# Side-chain swaps in a minibinder against a WH1 domain-containing protein

Target, a WH1 domain-containing protein: MGEQPIYTTKAHVFQIDPSTKKKWLPASSQAISVSFYYDSTRKTYRIISVDGSKAVINSTITPNMTFTKTSGKFGQWSDARAGTVYGLGFSSEADLSKFMEKFKEVKELTRQYHNGEAPVNPAPPPSLSHRHQRQHGTCSARDPPPPQSAGES

Starting binder, 89 residues: MSEAEKMMKEFEELLKKVKFGKMSLKEIRKVLRKGLKKILKKYPVSKEELIKIAGDVHFLIMDNPDLSEEQKKVMMEVVDEEFDKVIDQ

Here is the predicted structure of the unmutated complex.
């Protein structure tokens, strides 16, 4: 990955066995990093997770994907291109909720791009992790009044 | 709460309250199978929802610090067996 992640969390990764299409297989033995990225070459968003040298998730987000939770700590999404369903188990309900919110955000940005609505910009990581939001991407002459700097709160 | 959410909540209670980590593998198979059969029978849940629930149940087992790796393997096998009986029939 040559680009900065937009958002990173930790989760246990699972996949549906493609040969049975109904049995879950662990793809990681412990919680590992799972990140959203913007691929500037393809103009797409991806969810990427790597365990050692192996990519256990490389999922290009499409407008028709949906992240579905089955409990407060486990959720999943289907990836037809990869031919599997990815499952994530989080250590807390808050972490699942944050992941689900980011997934919805990225899905909407992807939908806007596909409909010819130019997204203003893929959301780069906030310069201070959160509490900053650029409304129009303009520099301030003395911090002109962007309405707010939204971090991740 | 949907029937799938009720079912998942009962699986959470089963795995939380029963001290499988203190049992032999033989006891684990017996007790877990009985509990899974009871819960799977109690709620009318679609095949598609059962597959989703199975993933969550696997995660609950994997994430349980009180279980050895061998106990986790046996428990996941029993879960697969019992869910297959309902999904495939």

The site lies on target strands bearing His12, Phe14, Trp24 and Phe74, beside the polar Thr68, Thr70, Ser71 and Gln76. A target loop contributes Lys22 and Lys23. Binder helix 3 lies against the strands, and helix 4 meets the loop.

All structures and binding effects here are computed predictions, plausible but unmeasured. Each step modifies the working design, the best so far.

## Helices 3 and 4 across the site

If Ala54Phe, His58Thr and Ile87Arg are introduced, predicted binding is greatly impaired. Originally, binder His58 rests against target Phe14 and Trp24, Ala54 grazes target Trp24, and Ile87 meets target Lys22. The variant has no reliable placement, and no single swap can be blamed.

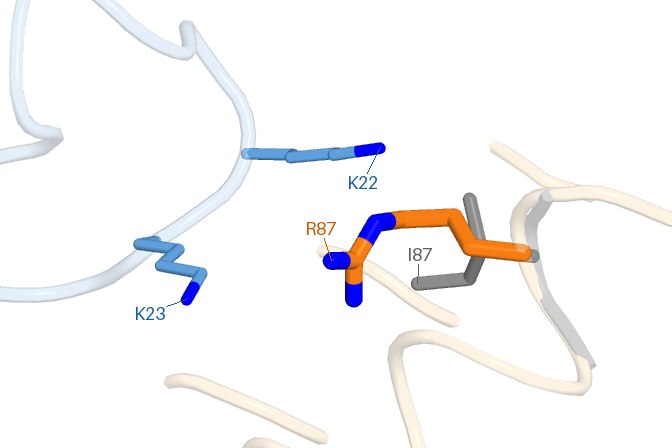
Ile87Arg overlaid on the earlier pose near target Lys22 and Lys23, with the old side chain gray, the new orange and target residues blue. Here and below, any dashes link polar atoms that lie close in one sampled model; a bond that most other predictions lack is treated as absent in the text.

With Lys52Arg and Asp56Asn in place, modelled binding is far weaker. Binder Lys52 originally touches target Thr70 and Gln76, while Asp56 hydrogen-bonds to target Thr70 and Ser71. An amide might disturb those bonds, but the new pose is too uncertain to tell.

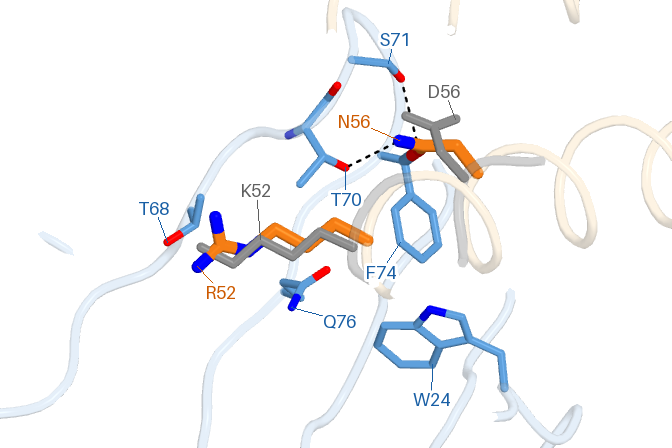
Asp56Asn and Lys52Arg with target Thr70, Ser71 and Gln76.

The binder bearing Ile51Leu, Lys52Ala and Met62Arg is predicted to stick far worse, and finds no dependable pose. The swaps reshape a contact with target Lys22, shorten the side chain reaching target Gln76, and put a charge where methionine lay against target His12, Phe14 and Pro26. Any could contribute.

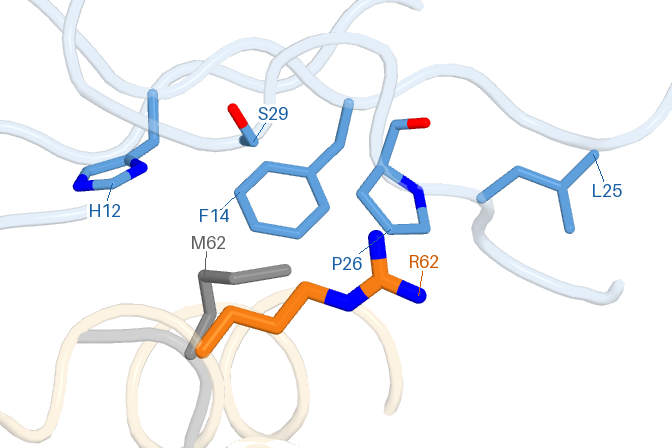
Met62Arg overlaid on the earlier pose, with target His12, Phe14 and Pro26.

Introducing Ile51Thr, Gly55Trp and Asp84Glu sharply impairs computed binding. Binder Gly55 sits just off target Trp24 and Phe74, where an indole may not fit. With the pose unresolved, the swaps beside target Lys22 and Lys23 remain suspects too.

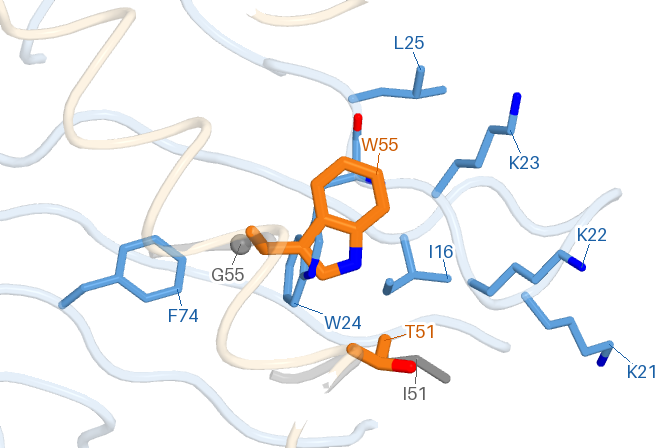
Gly55Trp and Ile51Thr overlaid on the earlier pose, with target Lys22, Trp24 and Phe74.

With Ala54Lys, Asp56His and Asp84Glu, expected binding is much weaker, so the start remains the working design. The swaps add charge near target Trp24, replace the hydrogen-bond partner of target Thr70 and Ser71, and lengthen the acid paired with target Lys23. No trustworthy pose separates these effects.

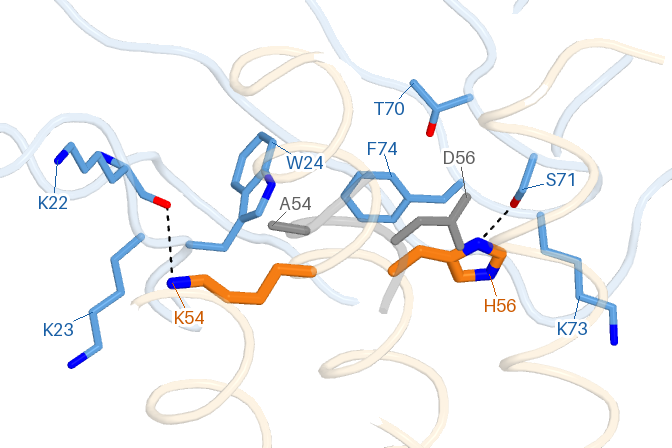
Asp56His and Ala54Lys with target Trp24, Thr70 and Ser71.

## Around target Trp24 and Phe14

The binder bearing Gly35Gln and Asp80Asn is predicted to stick better, and becomes the working design. Binder Asp80 has no lasting contact, whereas Asn80 lies against target Lys23 and hydrogen-bonds to the target Trp24 backbone. Binder Met76 also gains target Pro26, while Ile51 leaves target Lys22. Binder position 35 stays off the interface, making Asn80 the likelier contributor, although it is not tested alone.

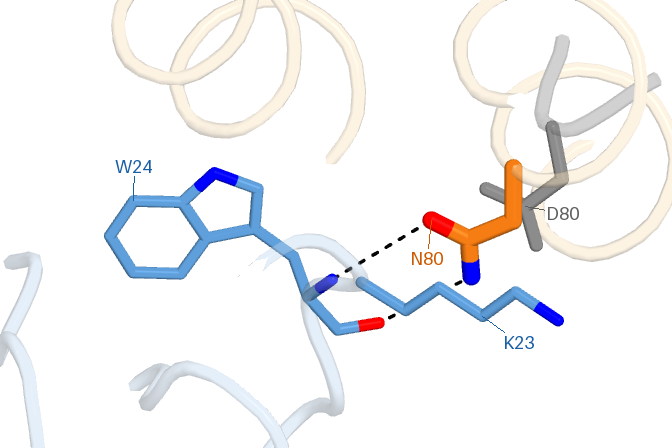
Asp80Asn with target Lys23 and Trp24.

If His58Ser and Asn80Gly are introduced, predicted binding suffers heavily. Serine keeps target Phe14 but loses Trp24, and glycine gives up the bond to that tryptophan's backbone. Binder Lys52 also parts from target Gln76, so the damage may be cumulative.

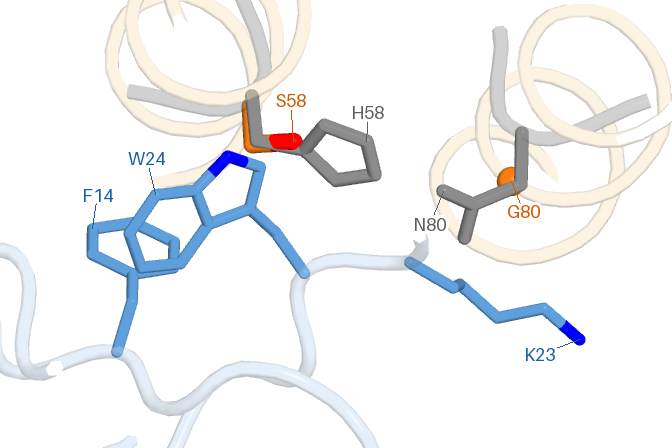
His58Ser and Asn80Gly with target Phe14, Lys23 and Trp24.

With Ile51Val and Phe59Met in place, modelled binding is far weaker and the pose uncertain. Binder Phe59 normally nestles among target His12, Phe14, Lys73, Phe74, Gly89 and Phe90. Flexible methionine probably fills this pocket less well than a flat ring, though valine could also disturb the backbone bond to target Trp24.

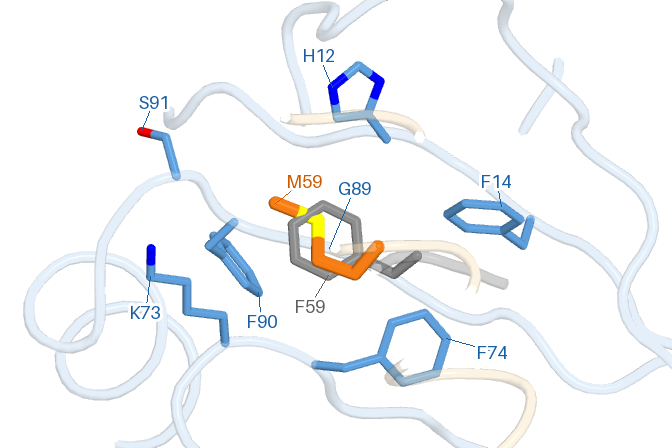
Phe59Met with target His12, Phe14, Phe74 and Phe90.

The binder bearing Lys52Ser and Ala54Phe is expected to stick much worse, and cannot be placed reliably. Serine may be too short to preserve lysine's packing against target Gln76, and phenylalanine may crowd target Trp24.

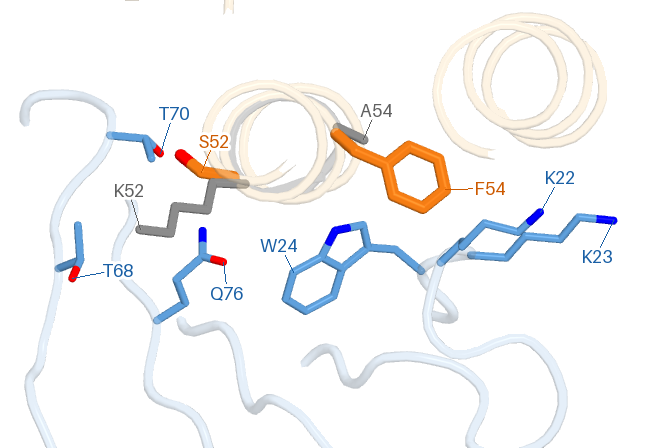
Lys52Ser and Ala54Phe overlaid on the earlier pose, with target Trp24 and Gln76.

Introducing Ile51Tyr, Asp56Gly and Ile87Leu greatly impairs computed binding. Tyrosine keeps the backbone bond to target Trp24 and reaches target Lys22, but leucine loses that lysine, and glycine forfeits the hydrogen bonds to target Thr70 and Ser71. New contacts from binder Met8 and Lys52 apparently do not compensate.

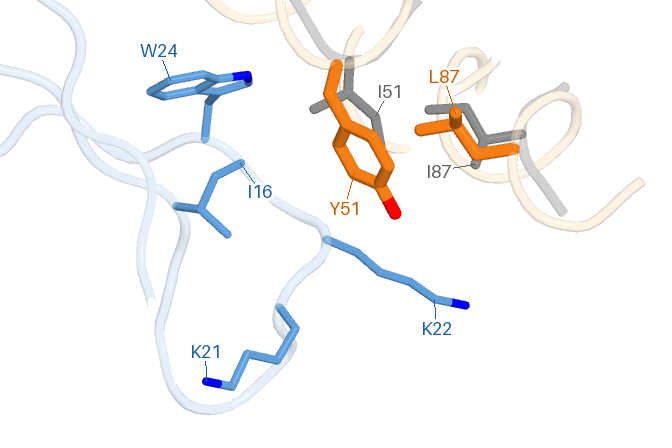
Ile51Tyr and Ile87Leu with target Lys22 and Trp24.

With Met8Ala and His58Phe, predicted binding is far weaker than for the working design. Binder position 8 only grazes target Thr70 either way, while phenylalanine retains target Trp24 but loses Phe14. Binder Asp56 sheds bonds to target Thr70 and the Ser71 backbone, and binder Met62 leaves target His12, suggesting that helix 3 shifts.

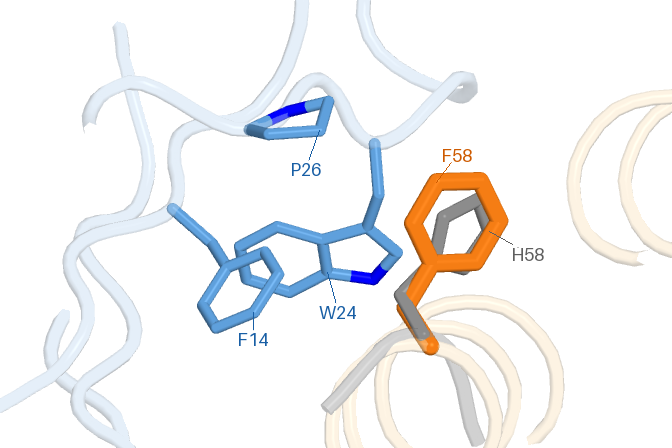
His58Phe with target Phe14, Trp24 and Pro26.

## The polar patch and the aromatic pocket

The binder bearing Lys52Arg and Asp84Met is predicted to stick better, and both swaps join the working design. Arginine keeps the contacts with target Gln76 and extends over Thr68 and Thr70. Binder Asp84, by now salt-bridged to target Lys22, gives way to a methionine lying along target Lys22 and Lys23, whose hydrocarbon stems can accept nonpolar partners. Either swap may help. Arginine's acceptance here points toward Asp56Asn in the second step's failure, although the background differs.

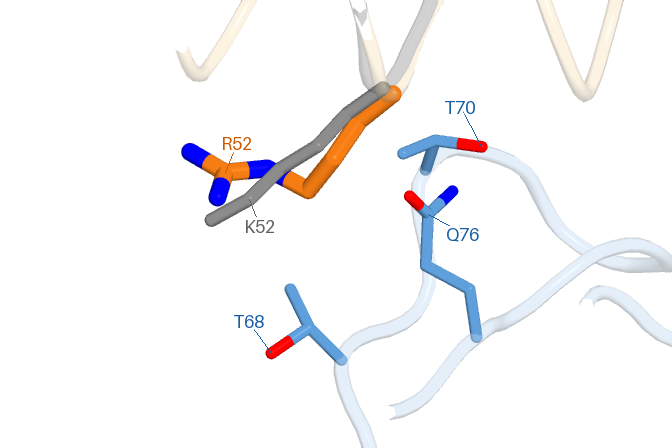
Lys52Arg with target Thr68, Thr70 and Gln76.

If Arg52His and Phe59Tyr are introduced, modelled binding falls steeply. Histidine no longer reaches target Thr68. Tyrosine gains a hydrogen bond to the target Phe90 backbone but loses target Lys73, and binder Asp56 loses its bond to the target Ser71 backbone. A new hydrogen bond need not mean a better overall fit.

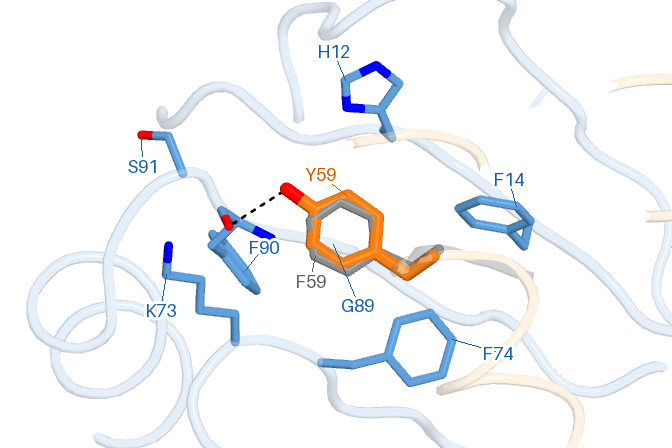
Phe59Tyr with target His12, Phe14, Phe74 and Phe90.

With Arg52Asn and Phe59Glu in place, expected binding is much weaker, with no credible pose. Burying a carboxylate in the target's aromatic pocket is probably costly, and asparagine lacks arginine's reach across the polar patch.

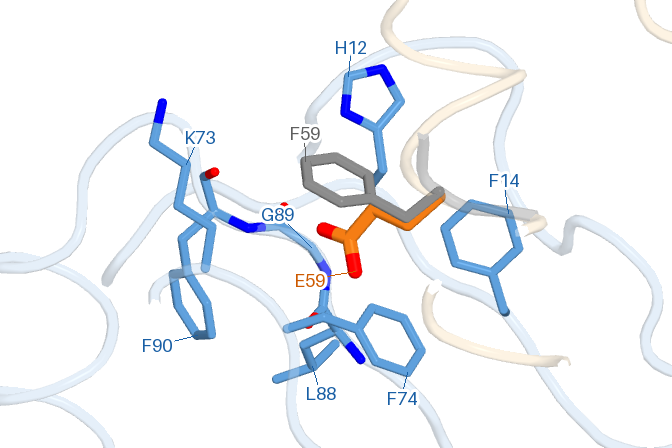
Phe59Glu overlaid on the earlier pose, with target Phe14, Phe74 and Phe90.

The binder bearing Phe59Ser and Asn80Leu is predicted to stick far worse, and its placement is unresolved. Serine presumably leaves the pocket largely empty, while leucine's side chain cannot hydrogen-bond to the target Trp24 backbone.

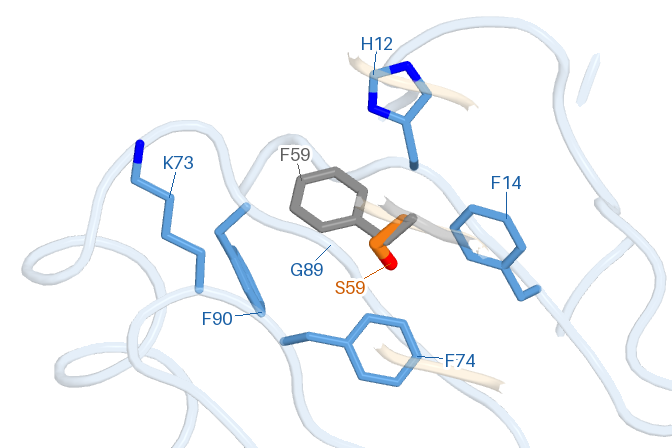
Phe59Ser overlaid on the earlier pose, with target His12, Phe14 and Phe74.

Introducing Lys9Leu, Asp56His and His58Gly improves computed binding, and all are kept. Binder position 9 makes no lasting target contact. Histidine hydrogen-bonds to target Ser71 and touches Phe74 but releases Thr70, while glycine loses target Trp24 and only brushes Phe14. Binder Met8, Phe59 and Asp63 gain target Thr70, Phe90 and His12, respectively, as binder Arg52 loses target Thr68 and binder Met62 loses target His12. These exchanges do not clearly explain the gain. Asp56His also appears in the failed fifth step, so its context may matter.

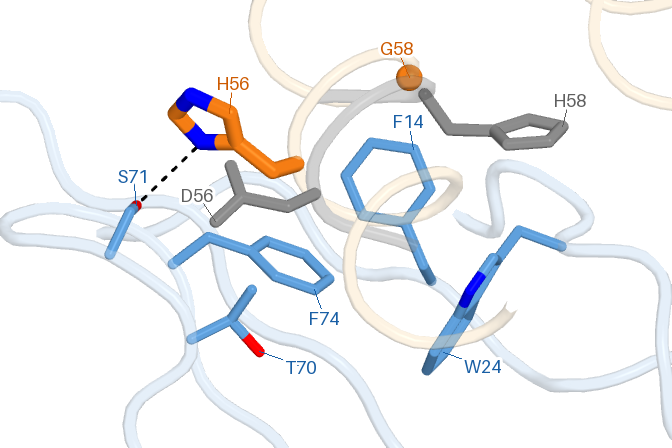
Asp56His and His58Gly with target Phe14, Trp24, Ser71 and Phe74.

## The whole interface

The best design carries Lys9Leu, Gly35Gln, Lys52Arg, Asp56His, His58Gly, Asp80Asn and Asp84Met. It is predicted to bind far better than the start, with a confidently modelled interface.

Final binder: MSEAEKMMLEFEELLKKVKFGKMSLKEIRKVLRKQLKKILKKYPVSKEELIRIAGHVGFLIMDNPDLSEEQKKVMMEVVNEEFMKVIDQ

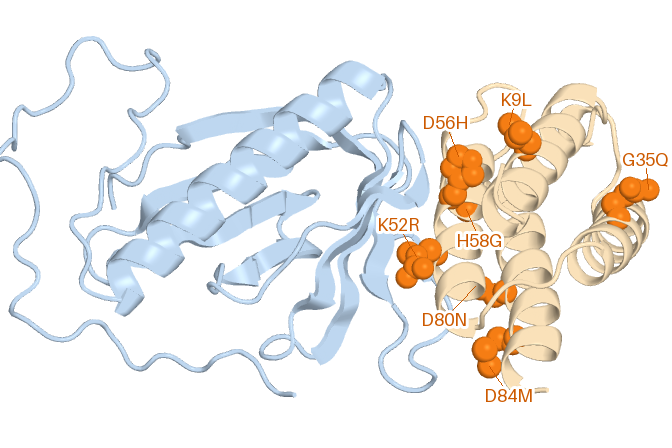
The final complex, with the target pale blue, the binder pale orange and side chains differing from the start as orange spheres.

On binder helix 3, the predictions favor phenylalanine at 59 in the aromatic pocket, a long arginine at 52 over target Thr70 and Gln76, and histidine or aspartate at 56 bonding to target Ser71. Binder Ile51 makes a backbone bond to target Trp24, while binder Met62 and Asp63 cover target Phe14 and His12. On helix 4, they favor Asn80 bonding to the target Trp24 backbone, nonpolar Met84 and Ile87 along the target's lysine loop, and Asp88 paired with target Lys22.

They disfavor designs that replace binder Phe59, even with tyrosine, or that replace Ile51 or Asn80, shorten residue 52, or add bulk at 54 or 55. Binder position 58 can do without a side chain in at least one setting. Because every step combines swaps, these position-by-position preferences remain inferences.